Our starting design was a nanobody of 126 residues, modelled against the SH2 domain of the phospholipase C gamma PLC-3 from Caenorhabditis elegans. All the structures and binding effects here were computed, and only experiments could confirm them.

The target sequence was: WFHGRCERDEAKKRILEHKEKGNGLFMIRDSNLFIGDFSLSILHDGKVHHVRIRSKIIDKEKKYYFMDNKVCDTLYELVSYYTRHYLTTAHFKMVLTIPC

The nanobody began as: QVQLQESGGGLVQPGSSLRLSCAASGFTFSDYDMHWVRQAPGKGPEWVSIIYYDDSEKNYATSVKGRFSISRDNPSKTLYLQMNSLRPEDSAVYYCARERPDIPFIEGLDFATMYRGQGTQVTVSS

Folding the sequences together gives this model.
């Protein structure tokens, strides 16, 4: 699921090429807008949404989160958590179902 | 209570410079990334720039990169935007903004996901 330096438009293209896999098809990539951070690109109802993965330093270690009520030690832990729990945004509510 | 107050806007000629300031209170300023967002009449909000809480990273919209510079002074709880080589298309109300940490941030802006001040008007006209 980690695509690295994949640009936002390329992420949209890769996800839409596999839109038959359904809602929750996703990838993680380097953010084009927030240098040093990551973005989630996820399919919901025929549209690709891009969600900031926030980070902060706690005890000299970088932690990751979508919202401050669930902060994870690693990007892997964050992704694993949201394959089992809804990511609720202002525009959709979705689990991460299928890695792209 | 989060409070943000922008200042330093005005009416200037093309090619001029302005420095915007944002006074922050009601939160630990040094814990949060800060943004500048602008909105022209009849248009949706446009993201302009981000600076990370510890000054480690800065980024800009392509429309302003190379002309604008974001900075912060954490002891004084102040965010700045230095705007150089101003153009008529930079005319807008400029807001400093902090993300709401209890809501995921969707790229393609929504003010409902941010705290912001009342804004400061920048008008670039000959």
């Amino acid at each position: 699921w980690f695509h690295g330096r994949c640009e936002r438009d390329e992420a949209k293209k890769r996800i839409l090429e596999h839109k038959e896999k359904g809602n929750g098809l996703f990838m993680i990539r380097d953010s084009n807008l927030f240098i040093g951070d990551f973005s989630l690109s996820i399919l919901h109802d025929g549209k690709v949404h891009h969600v900031r993965i926030r980070s902060k330093i706690i005890d000299k270690e970088k932690k990751y989160y979508f919202m401050d009520n669930k902060v994870c030690d690693t990007l892997y832990e964050l992704v694993s958590y949201y394959t089992r729990h809804y990511l609720t945004t202002a525009h959709f509510k979705m689990v991460l179902t299928i890695p792209c | 209570q989060v409070q943000l107050q922008e200042s330093g806007g005005g009416l200037v000629q093309p090619g001029s410079s302005l420095r915007l300031s944002c006074a922050a209170s009601g939160f630990t300023f040094s814990d949060y990334d800060m943004h500048w967002v602008r909105q022209a009449p009849g248009k949706g909000p446009e993201w302009v720039s981000i600076i990370y809480y510890d000054d480690s990273e800065k980024n800009y919209a392509t429309s302003v990169k190379g002309r604008f510079s974001i900075s912060r002074d954490n002891p004084s709880k102040t965010l700045y935007l230095q705007m150089n080589s101003l153009r008529p298309e930079d005319s807008a109300v400029y807001y400093c903004a902090r993300e709401r940490p209890d809501i995921p941030f969707i790229e393609g802006l929504d003010f409902a996901t941010m705290y912001r001040g009342q804004g400061t008007q920048v008008t670039v006209s000959s």

Residues are numbered sequentially along each chain, not by an antibody scheme. The nanobody laid its CDR3 loop along a target strand, pairing backbones with the target's His50 and Arg52. In that loop, Pro104 sat in a largely nonpolar patch, while Glu99 and Glu107 met target arginines, as did Asp33 from CDR1. Nearby, the binder's Trp47 and Ile50 rested on Leu33 and Phe34 of a target loop, and its Tyr52, Tyr53 and Asn59 supplied hydrogen bonds.

The first mutant changed proline 101 to glutamine in CDR3 and was predicted to strengthen binding. Proline had lain against the target's Asp68, sharing a backbone hydrogen bond with it. Glutamine preserved this, while also resting against the target's Arg54 and hydrogen bonding to its Tyr65. Elsewhere, the binder gained packing on the target's Phe34 and His91. A longer, polar side chain probably suited these polar neighbours, and this mutant became the incumbent, the design to beat.

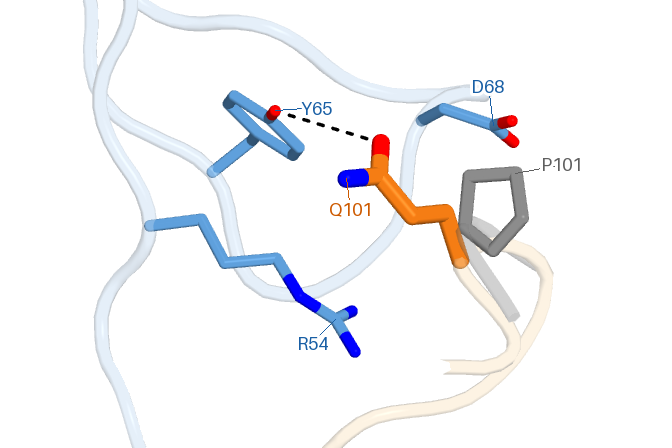
Proline 101 to glutamine, with the old side chain gray, the new one orange, and target residues Arg54, Tyr65 and Asp68 blue. Only one of the repeated predictions is pictured each time, with dashes for its possible hydrogen bonds; the description keeps to bonds found in a majority of the models.

Changing proline 104 to arginine, further along CDR3, was predicted to be severely damaging. Proline had nestled among the target's Phe66, Met67, Leu87, Thr88 and Thr89. With arginine, the nanobody could not be placed reliably, so there were no new contacts to read. A long, charged side chain was presumably a poor match for a site that had held a compact, nonpolar ring.

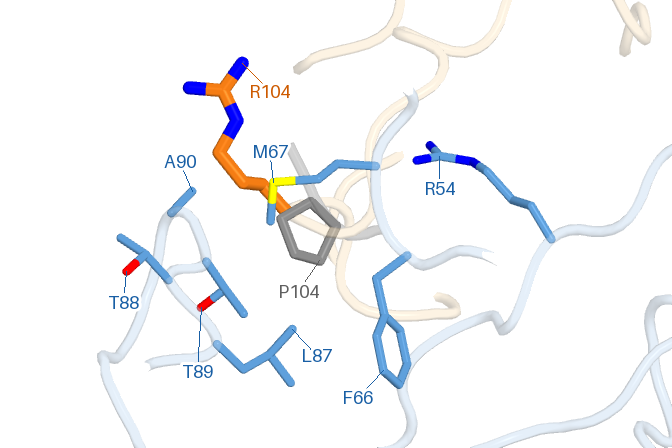
Proline 104 to arginine, laid onto the earlier design's pose, among target residues including Phe66, Met67 and Leu87.

In CDR2, tyrosine 52 to phenylalanine was predicted to be harmless, though no improvement. In the incumbent, tyrosine hydrogen bonded to the target's Asp37 and Ile35 backbone. Phenylalanine, lacking the hydroxyl, gave up those bonds but lay against the target's Phe34 and Asp37, and the backbone of binder Asp31 gained a bond to target Lys56. The gains and losses may have cancelled, and tyrosine stayed.

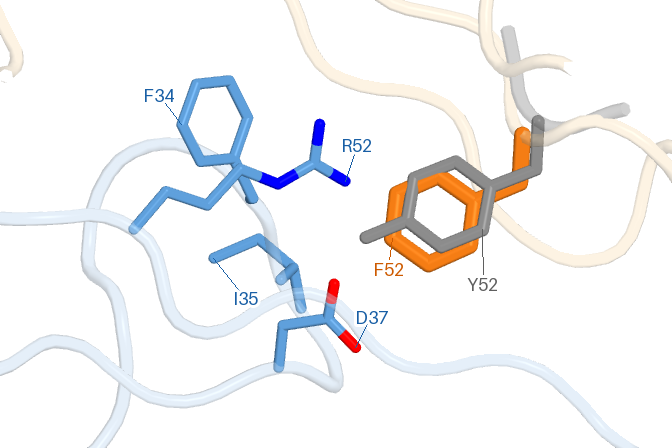
Tyrosine 52 to phenylalanine, beside the target's Phe34, Ile35, Asp37 and Arg52.

Isoleucine 103 to valine, in CDR3, was predicted to be tolerated, and the incumbent stood. Both residues hydrogen bonded to the target's Arg54 through their backbone, which likely explains why trimming the side chain by a carbon mattered so little.

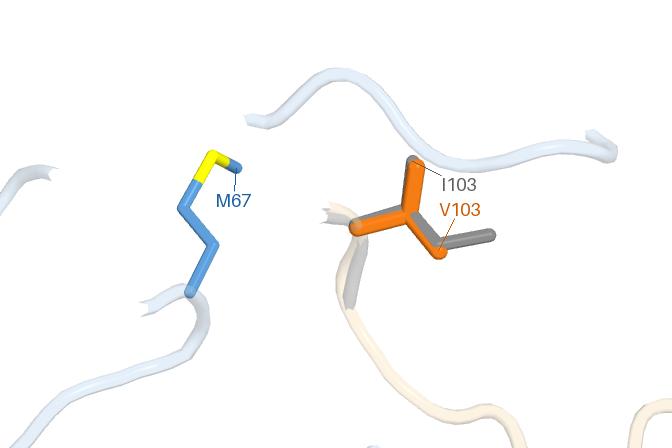
Isoleucine 103 to valine, near the target's Met67.

The calculation was indifferent to isoleucine 106 to methionine, also in CDR3. Isoleucine touched the target's Thr89, His91 and Phe92, and the longer, more flexible methionine reached its His49 and Val51 as well. However, binder Glu107 lost its salt bridge to target Arg8, perhaps offsetting the wider packing. The substitution was not kept.

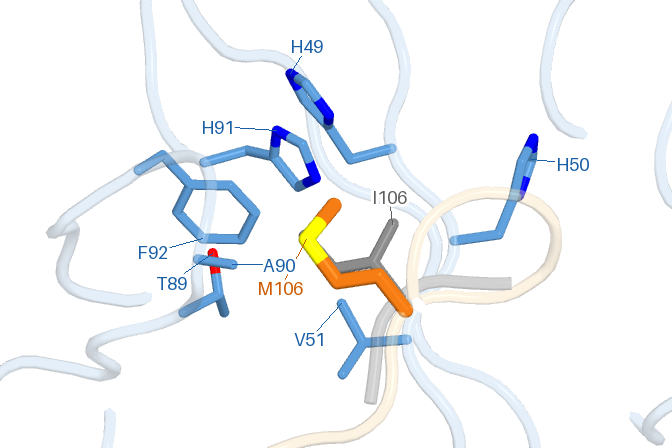
Isoleucine 106 to methionine, with target residues including His49, Val51, Thr89, His91 and Phe92.

Proline 104 to asparagine was predicted to impair binding greatly. The fit against the target's Phe66, Met67 and Leu87 again gave way to a model too uncertain to interpret. Asparagine is small and neutral, so size and charge alone could not account for both results here. Proline's nonpolar surface, its restraint on the loop backbone, or both probably mattered.

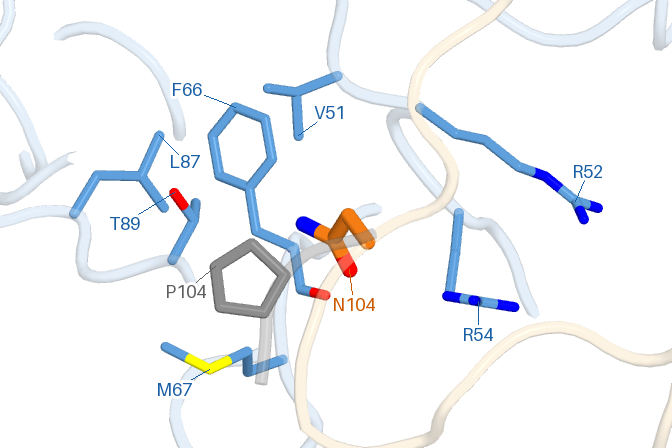
Proline 104 to asparagine, with target residues including Phe66, Met67, Leu87 and Thr89.

Aspartate 110 to asparagine, which removed a charge from CDR3, was predicted to leave binding about the same. Aspartate had hydrogen bonded to the target's His91, whereas asparagine only grazed it. Binder Ile106 also slipped off target Phe92, and binder Leu109 off His91. These contacts apparently contributed little, and the incumbent remained.

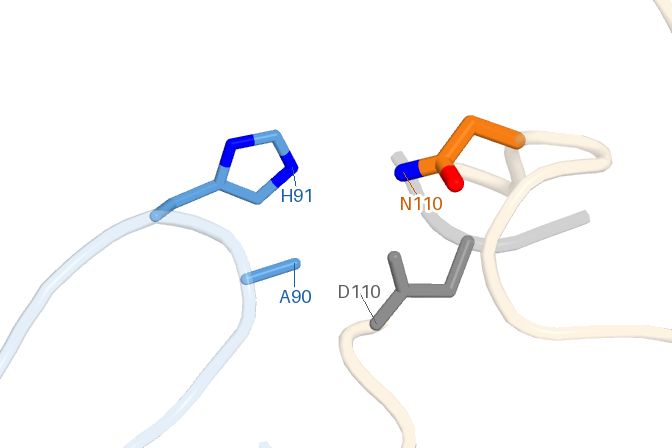
Aspartate 110 to asparagine, beside the target's Ala90 and His91.

Phenylalanine 105 to valine was strongly disfavored by the calculation. This CDR3 residue paired its backbone with the target's Arg52 and leaned on both that arginine and target Phe34. Valine kept the Arg52 contacts but fell short of Phe34. The binder's Asn59, Gln101 and Ile106 also lost some packing, although its Ile103 picked up target Ala90. The large ring may have braced the surrounding interface in a way that a small, branched side chain could not.

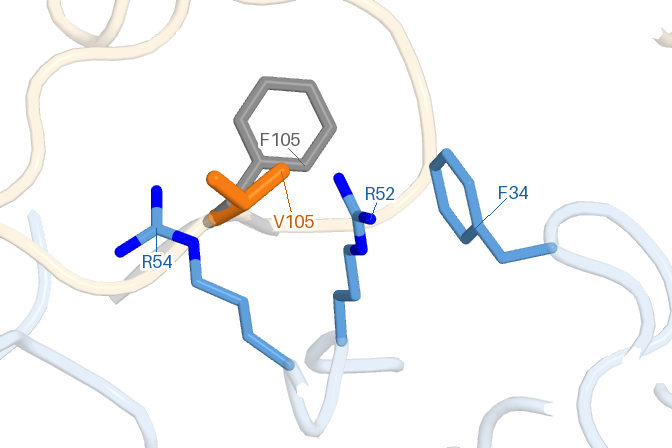
Phenylalanine 105 to valine, with the target's Phe34, Arg52 and Arg54.

Isoleucine 103 to methionine was predicted to be harmless. The backbone bond to target Arg54 persisted, methionine reached target Ala90, and binder Gln101 settled against target Tyr65, none of which was enough to displace the incumbent. As with valine, the backbone seemed to be what counted.

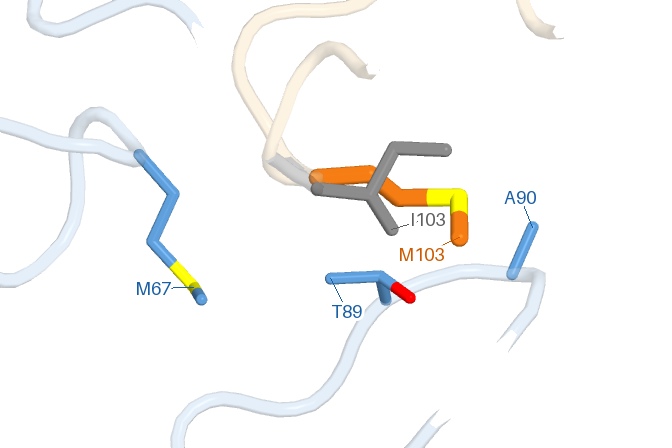
Isoleucine 103 to methionine, near the target's Met67, Thr89 and Ala90.

Back in CDR2, isoleucine 50 to glutamate was predicted to be very harmful. Isoleucine had made a hydrophobic contact with the target's Phe34, and the mutant yielded no trustworthy arrangement of the complex. A plausible reason is that a carboxylate pressed against a phenyl ring loses its surrounding water and gets little in return.

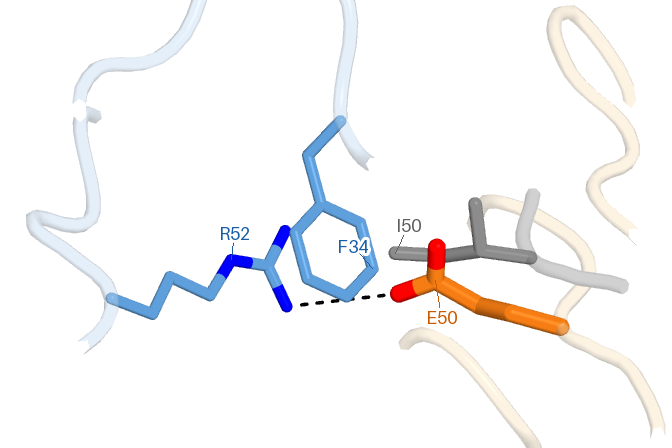
Isoleucine 50 to glutamate, with the target's Phe34 and Arg52.

Glutamine 101 to tryptophan was predicted to weaken binding. Glutamine's packing and its hydrogen bonds to the target's Tyr65 and Asp68 disappeared, and tryptophan merely brushed the target's Arg54, Met67 and Asp68. The rigid, bulky ring apparently could not settle where the slender amide had, so glutamine stayed.

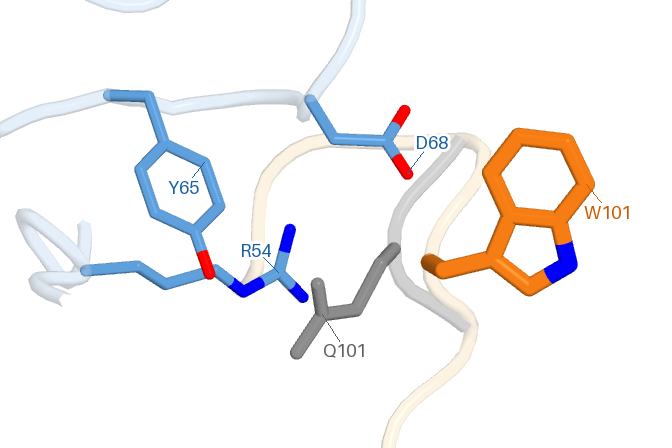
Glutamine 101 to tryptophan, beside the target's Arg54, Tyr65 and Asp68.

Tyrosine 52 to lysine was predicted to improve binding. In place of tyrosine's hydrogen bonds to the target's Ile35 and Asp37, lysine formed a salt bridge with that aspartate, hydrogen bonded to target Ser55 and lay along target Phe34. Neighbouring contacts shifted too, with the binder's Glu57 meeting Phe34 as its His35 and Glu107 left it, and its Asp31 bonding to target Lys56. Since phenylalanine had made no difference, the new polar pairings probably supplied the gain, outweighing the like charge of nearby target Arg52. This mutant, carrying Gln101 and Lys52, became the incumbent.

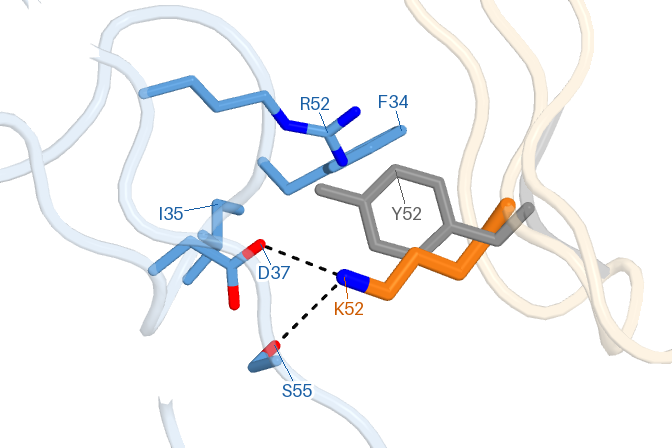
Tyrosine 52 to lysine, among the target's Phe34, Ile35, Asp37, Arg52 and Ser55.

Next door, tyrosine 53 to phenylalanine was predicted to be harmful. Tyrosine had rested on the target's Lys56 and hydrogen bonded to its Ile57 backbone, while phenylalanine found no lasting contact. The bonds from binder Asp31 to target Lys56 and from binder Lys52 to target Ser55 went as well, suggesting that the hydroxyl had pinned down this part of the interface.

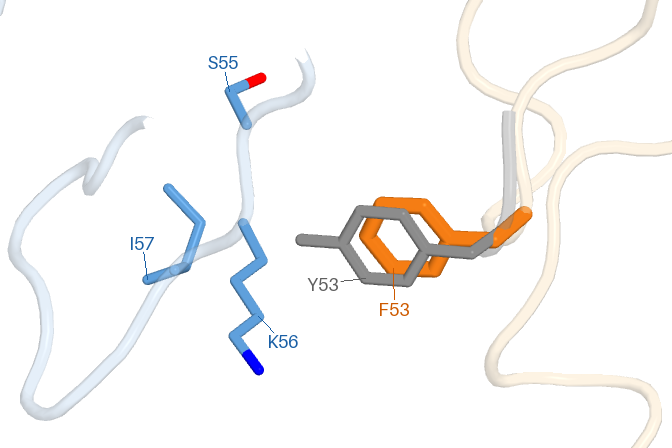
Tyrosine 53 to phenylalanine, beside the target's Ser55, Lys56 and Ile57.

In CDR3, glutamate 99 to alanine was predicted to impair binding. Glutamate had lain against the target's Arg52 and formed salt bridges with it and with target Arg54. Alanine, short and uncharged, scarcely reached Arg54, and the lost charge pairing was a likely cost.

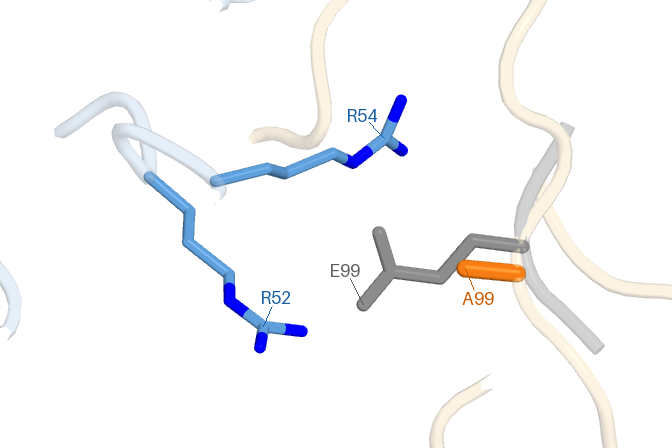
Glutamate 99 to alanine, with the target's Arg52 and Arg54.

Glutamate 99 to proline was likewise disfavored by the calculation. The salt bridges gave way to a glancing contact with target Arg54, and binder Gln101 lost its packing there. A new hydrogen bond between binder Tyr32 and target Asp68 apparently did not compensate.

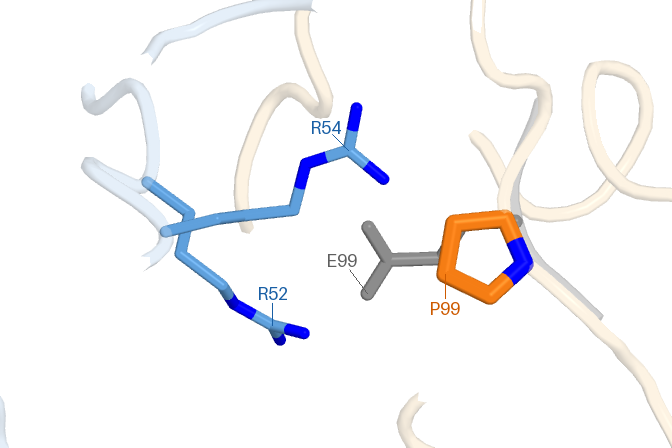
Glutamate 99 to proline, with the target's Arg52 and Arg54.

Glutamate 99 to aspartate was also predicted to weaken binding, even though the salt bridges survived. The shorter side chain no longer packed against target Arg52, and the binder's Asp31 and Glu57 let go of the target's Lys56 and Ile35, respectively. Taken together, the substitutions here suggested that glutamate's reach mattered along with its charge.

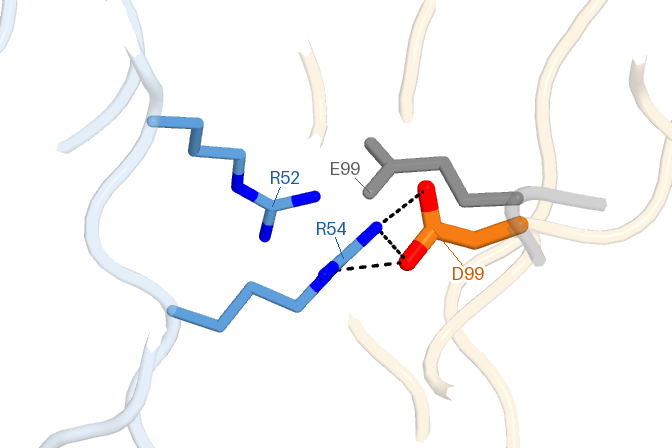
Glutamate 99 to aspartate, with the target's Arg52 and Arg54.

Threonine 113 to isoleucine, toward the end of CDR3, was predicted to be advantageous. Threonine had no persistent contact with the target, and the more hydrophobic isoleucine only skimmed its Ala90, so the contacts did not explain the gain. Ile113 joined Gln101 and Lys52 in the incumbent.

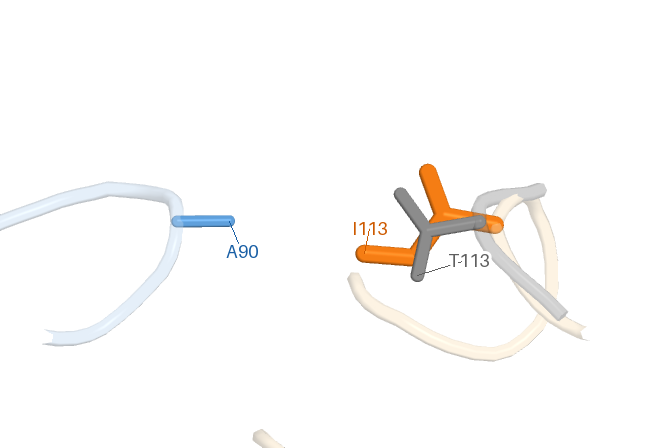
Threonine 113 to isoleucine, with the target's Ala90.

Phenylalanine 111 to isoleucine, in the same loop, was predicted to be helpful. The ring had made only marginal contact with target Leu33, and the smaller isoleucine made none that lasted. Again the interface offered no explanation, though an effect on the loop's own shape was possible. This substitution was carried forward too.

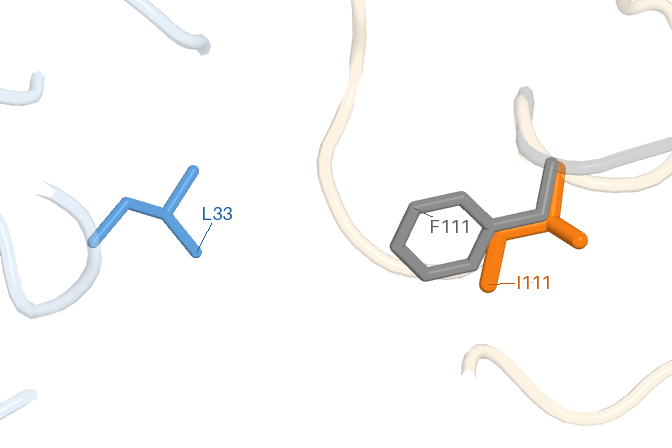
Phenylalanine 111 to isoleucine, with the target's Leu33.

Glutamate 107 to arginine, in CDR3, was predicted to be damaging. Glutamate had formed salt bridges with the target's Arg8 and Arg29 and a hydrogen bond with its Ser39. Arginine lost these and brought a positive charge close to Arg8. It kept the backbone pairing with target His50, and found a hydrogen bond to target Asn32 and packing on target Leu33, but that seemed a poor exchange in so basic a pocket.

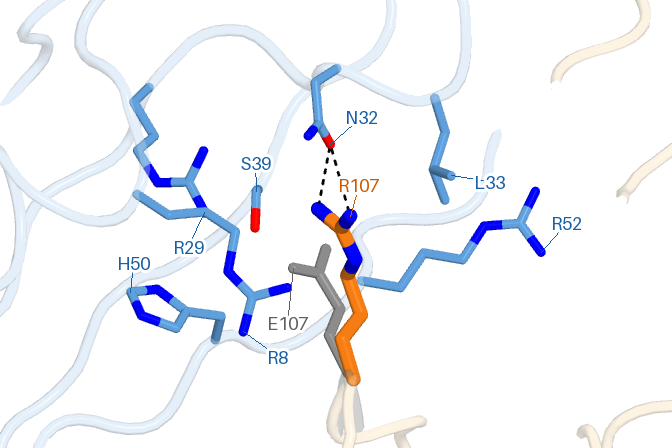
Glutamate 107 to arginine, among target residues including Arg8, Arg29, Asn32, Leu33, Ser39 and His50.

The best design therefore combined proline 101 to glutamine, tyrosine 52 to lysine, threonine 113 to isoleucine and phenylalanine 111 to isoleucine. It was strongly favored over the starting design by the calculation, and its interface was modelled with confidence.

Its sequence was: QVQLQESGGGLVQPGSSLRLSCAASGFTFSDYDMHWVRQAPGKGPEWVSIIKYDDSEKNYATSVKGRFSISRDNPSKTLYLQMNSLRPEDSAVYYCARERQDIPFIEGLDIAIMYRGQGTQVTVSS

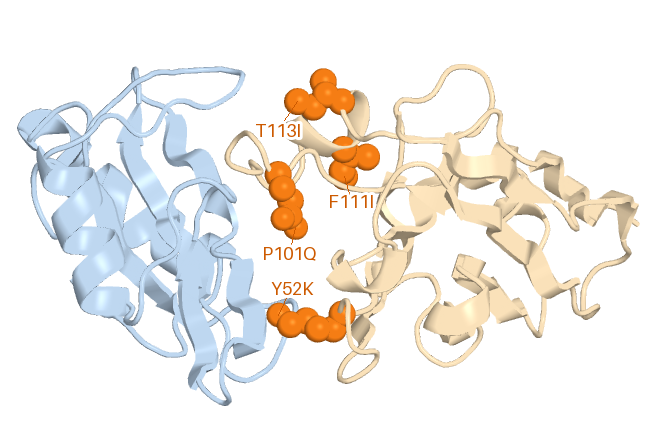
The whole final complex, with the target pale blue, the binder pale orange and the side chains that differ from the start as orange spheres.

So what did this target want from a binder? The predictions favored a CDR3 that paired its backbone with the target strand and presented acids to the arginines, with Glu99 facing the target's Arg52 and Arg54, and Glu107 facing its Arg8 and Arg29. Between those acids, they favored proline at 104 for the patch around target Phe66, Met67 and Leu87, and a large aromatic residue at 105. A flexible, polar glutamine did best at 101, although its hydrogen bond to target Tyr65 was absent from the final model.

In CDR2, the predictions favored a hydrophobic residue at 50 against target Leu33 and Phe34, lysine at 52 for target Asp37, and tyrosine at 53 for the backbone of target Ile57. Binder positions 103, 106 and 110 tolerated the conservative substitutions tried, and isoleucine was preferred at 111 and 113 for reasons that remained unclear. What the predictions advised against was putting a charged or polar residue at 104 or an acid at 50, shrinking 105, crowding 101 with tryptophan, removing the hydroxyl at 53, shortening or neutralizing the glutamate at 99, and reversing the charge at 107.